The target is a nucleoside phosphorylase from Nonomuraea jabiensis. Its site is a stretch of beta strand flanked by helices, offering backbone hydrogen bonds, nonpolar surface and several charged side chains.

Target sequence: MDPGGAQLTAKSLIDRLRPDYLLLTGICYGLREGEQQLGDILVCTQLRGIDHKKIVEPTPGTAVEISRGERVAPSVTLLDRCQTARLTKGTPKVHFGPMLSGSVLLNSPTARQELIDAHPDAIGGEMEAVGVYAAAAKKKVDWIVVKSVCDWGMGKNDDWHESASRNAAEFVRDVLLNGGLDQPPLRSA

The starting minibinder, 65 residues long: MERERERERSFVVKLDLSGKIVGVADPEEVEKLPPDDQILIIFKGKIKDEEFEKLKEELKKLAEQ

Here is the predicted structure of the unmutated complex.
């Protein structure tokens, strides 16, 4: 996987198209078993990068890692549109909360628990947003991450890949259509 | 007759994770695009119809390179 390619293309398209919106969709892992089900939609309210770490040693022989990653909020407008889209259907369920983003594939119960301990309010995570959002934010493009749970960051994951991807796309379609395309176009003068 | 001034237009450009454009679609058809991990760029803004179509053609050419 080469997330640098998508970041570069996204930046080029933002510069050329000057879009109003950028939505990052796809699949993610969930962190709230018991509250979430595979196929549920996660809407990011705060994106947290987890690749940047600083190693400090306050006492000799006690080195620890601390997280130094960015914490950024997505578009309020797009969050409101997602809330509206959530209300139009009862399934899959839609959850709002902080999401983790990093380049390392999470597939370890131990690593997963470390993330939960460090981010007890996070609802899930994924691998692409930390590389893409900066281009959108720099140009004041409204952006958001909306993804569907395909696994729990451990265990068997492939069974839900297509279903979760489809759920995410259908939810994004609802986000795009609920506020504008149901209305007739206003005629000029 | 509709005037040909700028008007708000929306379409979706879908990228795969390598940065290849995999499709351009109207919002109603976004779920018909490939169901992989992908980035959507939604274009919504005031644009003339002629410029809108030129942008779509240019994006298709970029995807083919």
């Amino acid at each position: 996987m080469d997330p640098g390619g998508a970041q570069l293309t996204a930046k080029s398209l933002i510069d050329r198209l000057r879009p109003d919106y950028l939505l990052l969709t796809g699949i993610c892992y969930g962190l709230r078993e018991g509250e979430q089900q595979l196929g549920d939609i996660l809407v990011c309210t705060q994106l947290r990068g987890i690749d940047h770490k600083k190693i400090v040693e306050p006492t000799p022989g006690t080195a620890v890692e601390i997280s130094r990653g960015e914490r950024v909020a997505p578009s309020v407008t797009l969050l409101d549109r997602c809330q509206t889209a959530r209300l139009t259907k009862g399934t899959p369920k839609v959850h709002f909360g902080p999401m983790l983003s990093g380049s390392v594939l999470l597939n370890s119960p131990t690593a997963r628990q470390e993330l939960i301990d460090a981010h007890p309010d996070a609802i899930g995570g994924e691998m692409e947003a930390v590389g893409v959002y900066a281009a959108a934010a720099k140009k004041k493009v409204d952006w958001i991450v909306v993804k569907s749970v395909c696994d729990w960051g451990m265990g068997k994951n492939d069974d839900w890949h297509e279903s979760a991807s489809r759920n995410a796309a259908e939810f994004v379609r609802d986000v795009l259509l609920n506020g504008g395309l149901d209305q007739p176009p206003l005629r000029s003068a | 007759m509709e005037r040909e001034r700028e008007r708000e237009r929306s379409f979706v450009v879908k990228l795969d994770l390598s940065g290849k454009i995999v499709g351009v679609a109207d919002p109603e058809e976004v779920e018909k695009l490939p169901p992989d991990d992908q980035i959507l760029i939604i274009f919504k803004g005031k644009i003339k119809d002629e410029e809108f179509e030129k942008l779509k053609e240019e994006l298709k050419k970029l995807a083919e390179q």

All structures and binding effects here come from computation, with nothing measured in a lab. Each design adds substitutions to the parent sequence, the best binder up to that point. At the start, the binder's third strand pairs with the target's strand from Y21 to T25.

What happens with L17P and F43I? Binder loop residue L17 touches target E128, while F43, in the third strand, rests against target L17 and P19. Computed binding is about level, and the parent sequence stays. The proline meets target M1 and D2, and the isoleucine keeps only P19, so gains and losses may cancel.

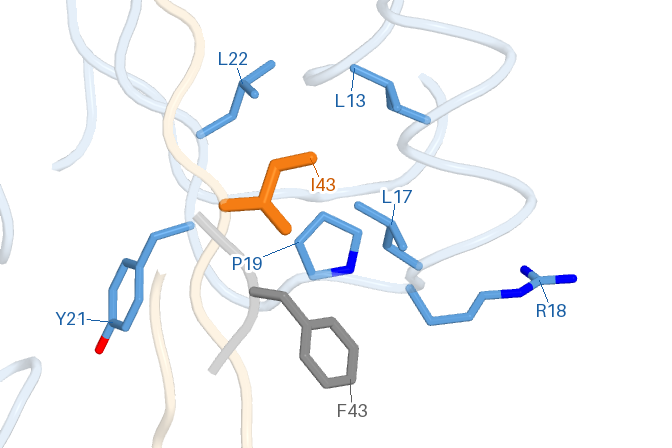
F43I near target L17 and P19, with the old side chain gray, the new one orange and target residues blue. Throughout, dashed lines are the polar contacts of just the one model drawn; the text counts only contacts that most of the models share.

How do S18Y and I39M fare? Loop residue S18 grazes target D2, G5 and A6, and third-strand I39 contacts target L24. The design is inferior by the score. Tyrosine reaches target M1, and methionine adds target A6, E128 and V132. These extra contacts do not explain the decline.

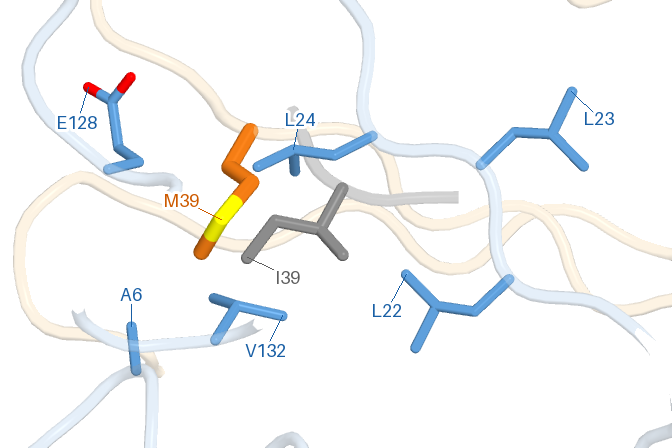
I39M among target A6, L24, E128 and V132.

What about S18L, G19W and L40Y? Next to the lightly engaged S18, the backbone of G19 hydrogen-bonds to target T9. Third-strand L40 pairs with target L23 and touches T25 and V172. Computed binding goes down. Leucine only brushes target M1, tryptophan trades the T9 bond for contact with V132, and tyrosine pairs with T25 instead. The bulky rings may displace the loop and strand.

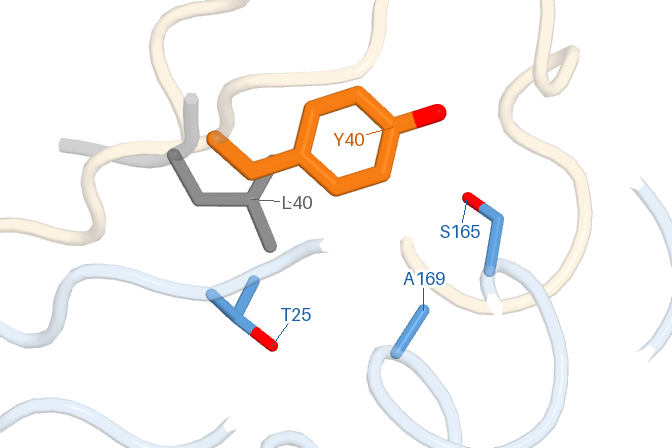
L40Y near target T25, S165 and A169, with the old binder laid onto the new pose.

What do P27I and F43L do? Loop residue P27 sits against target L176, and F43 against target L17 and P19. The pair is expected to help, and it enters the parent sequence. Isoleucine spans target R173 and L176, while leucine lies among target L13, P19 and L22. Both plausibly fit their nonpolar surroundings better, though this design cannot divide the credit.

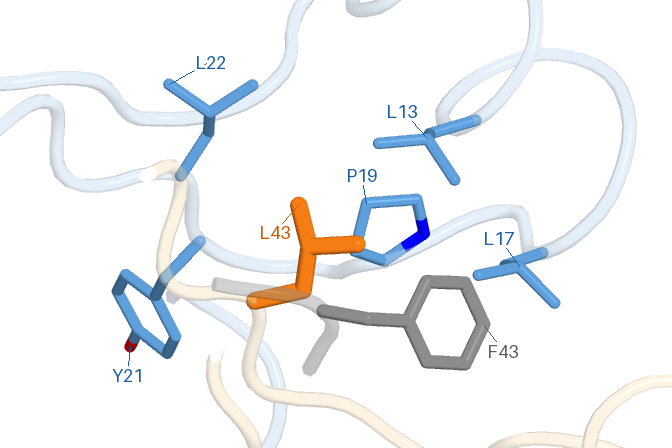
F43L near target L13, P19 and L22, with the old binder laid onto the new pose.

Where do E8A, I21Y and P35K lead? First-strand E8 lies near the like-charged target D20 and D182, while loop residues I21 and P35 touch target T9 and E162, respectively. Computed binding goes down sharply. The binder can no longer be placed reliably, so contacts offer no explanation. Crowding by tyrosine or the loss of proline's stiffness could be responsible.

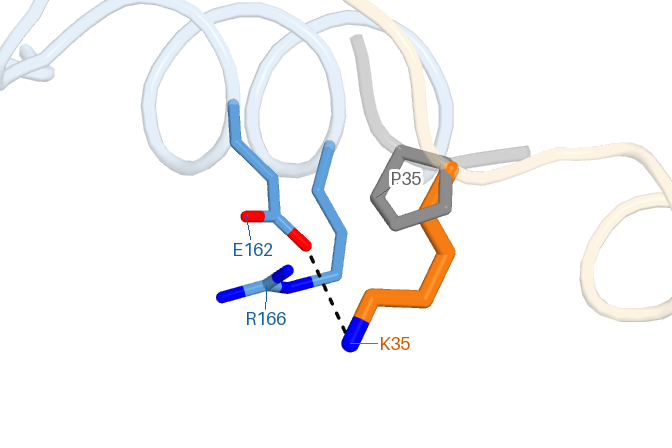
P35K beside target E162 and R166.

How about E8V, D36E and I47M? E8 faces those same acids, loop residue D36 skims target E162 and S165, and third-strand I47 contacts target L17 and P19. The set is expected to hurt. Valine finds no lasting partner, glutamate only brushes S165, and methionine loses P19. Any relief of charge repulsion may be outweighed by a looser fit at position 47.

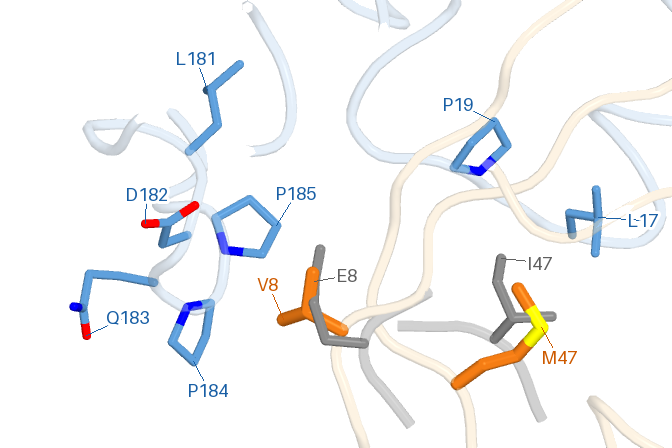
E8V and I47M with target L17, P19 and D182.

What comes of Q38G alone? Q38, in the loop just before the third strand, now only grazes target G26 and S165. This design is superior by the score and becomes the parent sequence. Glycine itself hardly engages the target, but binder I39 gains target L24 and binder V30 gains R173, although binder D37 loses a hydrogen bond to H161. Glycine's small size and flexible backbone may let the neighboring strand settle.

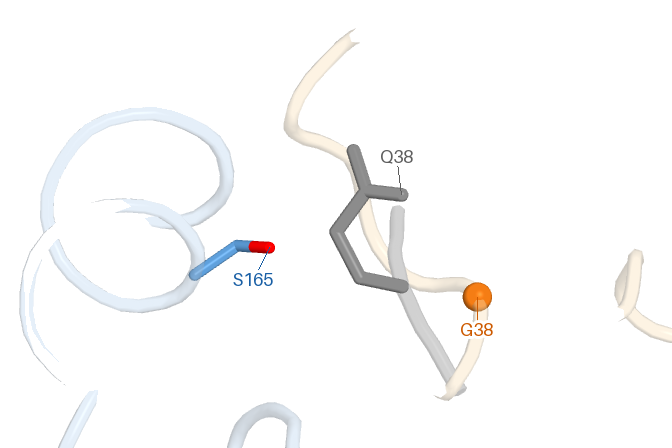
Q38G beside target S165.

What follows from L43V and E58D? L43 lies among target L13, P19 and L22, and E58, on the binder's helix, forms a salt bridge with target R16. Computed binding goes down. The pose shifts, valine touches target L17 and P19, and aspartate makes no bridge. Each side chain keeps its chemical character but probably lacks the reach.

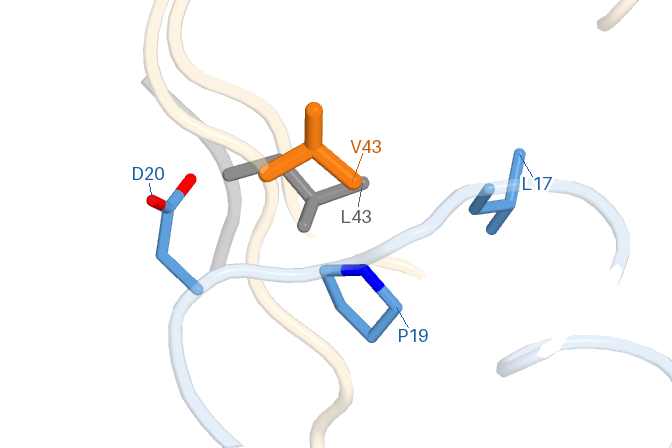
L43V near target L17, P19 and D20, with the old binder laid onto the new pose.

How does the binder take F11Y, E28D and L40A? First-strand F11 touches target L17, loop residue E28 touches target L177, and L40 now pairs with and leans on target T25. The result is inferior by the score. Tyrosine keeps its contact, aspartate loses L177, and alanine holds T25 only through hydrogen bonds. Lost packing from the two shortened side chains is a likely cause.

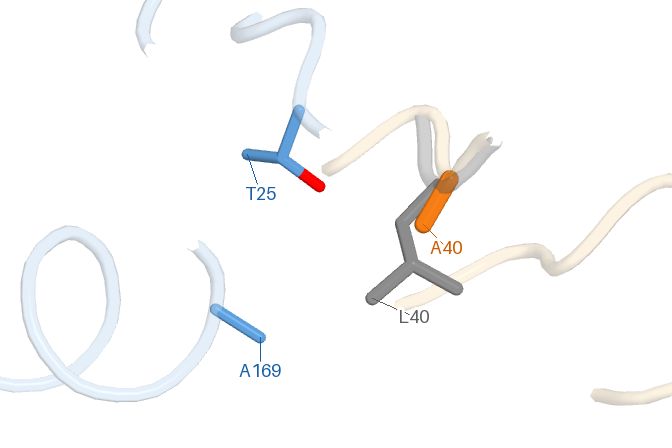
L40A near target T25 and A169.

What does I41K do? In the middle of the third strand, I41 nestles among target A10, L13 and L22. It is expected to hurt badly. Lysine retains only L22, the pose moves, and the bond from binder G19 to target T9 disappears. This nonpolar patch probably cannot accommodate a charge.

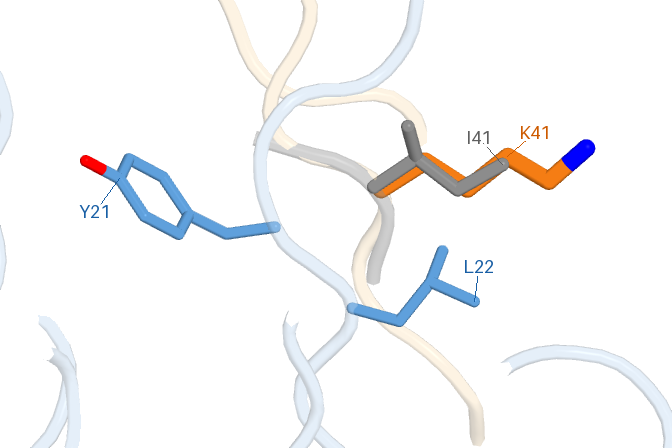
I41K near target Y21 and L22, with the old binder laid onto the new pose.

And V13N? V13, in the first strand, contacts target L13. The design is far inferior by the score, and no dependable binding pose emerges. A reasonable inference is that asparagine's polar amide suits the leucine poorly, and it may also weaken the binder's own sheet.

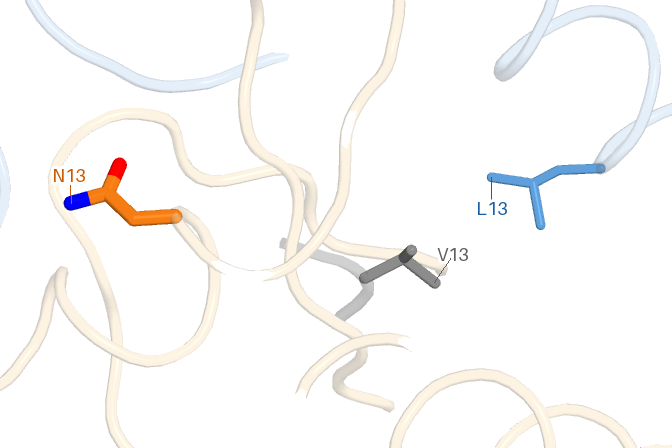
V13N beside target L13, with the variant laid onto the earlier design's pose.

What is the effect of E31N, E51A and F52Y? Loop residue E31 forms a salt bridge with target R173. On the binder's helix, E51 forms another with target R16, and F52 brushes target L17. Computed binding goes up, and all three join the parent sequence. Asparagine touches and hydrogen-bonds to target E170, while alanine and tyrosine make only glancing contact. Both bridges are gone, but a neutral amide may suit the acidic E170 better. The helix substitutions could also contribute.

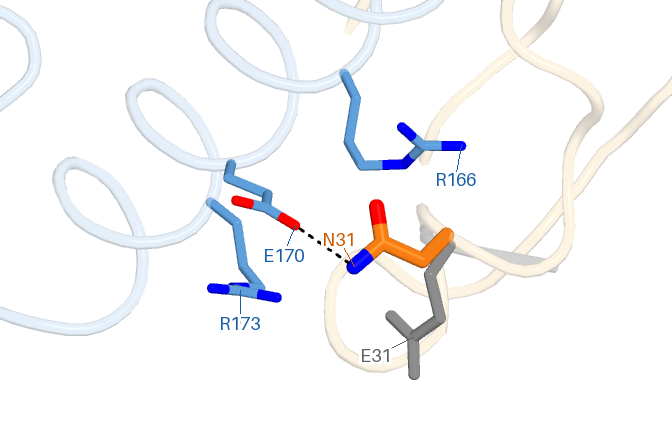
E31N among target R166, E170 and R173.

How does K44Q fare? Third-strand K44 makes backbone hydrogen bonds with target D20 and Y21 and lies against Y21 and L181. Computed binding goes down steeply. Glutamine bonds to D20 and the L181 backbone, but the pairing with Y21 is lost. The pose shifts, taking binder F11 and V13 off their target leucines. Lysine's long chain, and perhaps its charge near D20, may anchor this end of the strand.

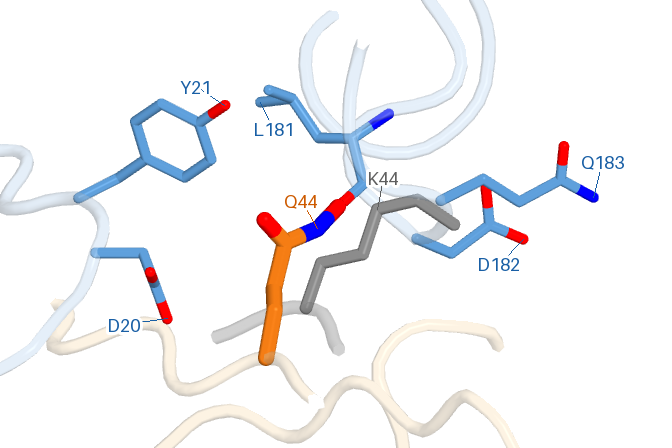
K44Q near target D20, Y21 and L181, with the old binder laid onto the new pose.

What about I27P, P35S and K54N? I27 spans target R173 and L176, P35 rests on target E162 and R166, and helix residue K54 grazes target R16. The combination is expected to hurt greatly. In a shifted pose, the new proline keeps only L176, serine moves to target S165, and asparagine has no stable contact. Weaker packing along the target helix seems the likely reason.

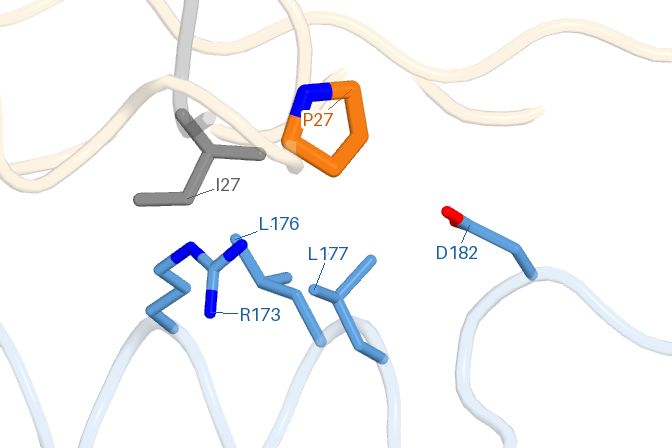
I27P near target R173, L176 and L177.

What happens with I27W alone, at the same contact with target R173 and L176? The design is far inferior by the score. Tryptophan keeps L176 but loses R173, and binder I41 and I42 lose contact with target L13 and T25, respectively. The large ring may pry apart other parts of the interface.

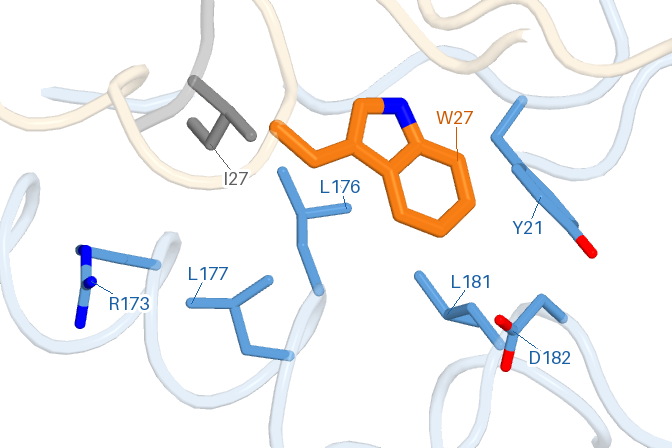
I27W among target Y21, R173, L176 and L181.

Where do N31D and D36T lead? N31 hydrogen-bonds to target E170, and the backbone of D36 to target S165. Computed binding goes down a long way. Both bonds vanish, leaving aspartate skimming target R173 and threonine skimming T25. Repulsion from E170 would fit both acids seen at position 31, although neither is tested alone.

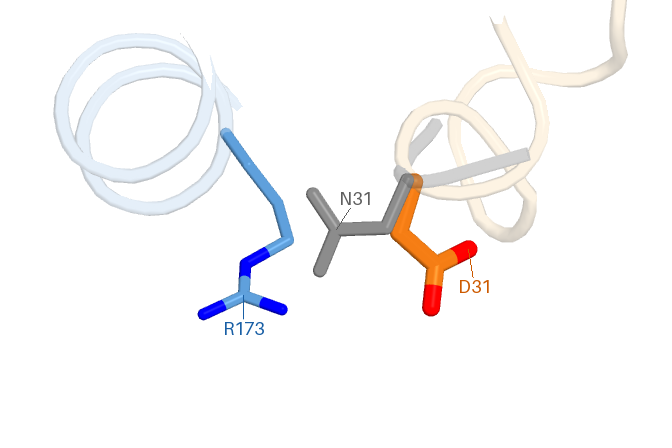
N31D beside target R173, with the old binder laid onto the new pose.

The best design overall carries P27I, E31N, Q38G, F43L, E51A and F52Y. It is far superior to the start by the score, and its interface is predicted with confidence.

Its sequence: MERERERERSFVVKLDLSGKIVGVADIEEVNKLPPDDGILIILKGKIKDEAYEKLKEELKKLAEQ

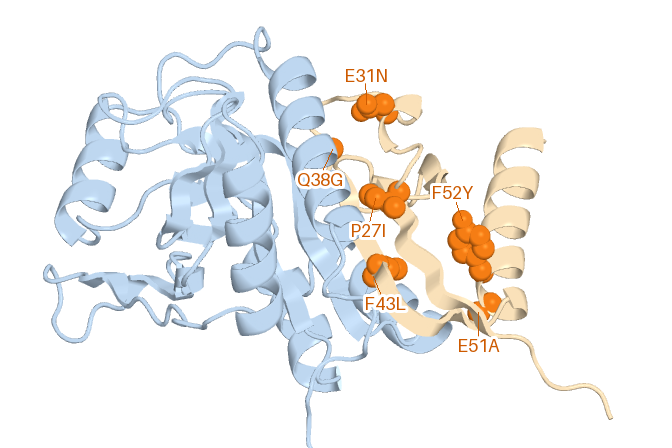
The final complex, with the target pale blue, the binder pale orange and side chains that differ from the start as orange spheres.

The predictions favor a binder that extends the target's sheet through backbone bonds from L40, I42 and K44, with leucine retained at 40 and lysine at 44. Beside this pairing, they favor aliphatic side chains, binder V13, I41 and L43, on the nonpolar patch around target L13. In the loop facing the other target helix, they favor isoleucine at 27 and glycine at 38. Proline at 35 and a neutral hydrogen-bonding residue at 31 also look useful, though that evidence comes from combined substitutions.

The same predictions argue against polar or charged residues at binder positions 13 and 41 and a bulky ring at 27. Less certainly, they disfavor an acid at 31 and shorter side chains at 40, 43 and 58.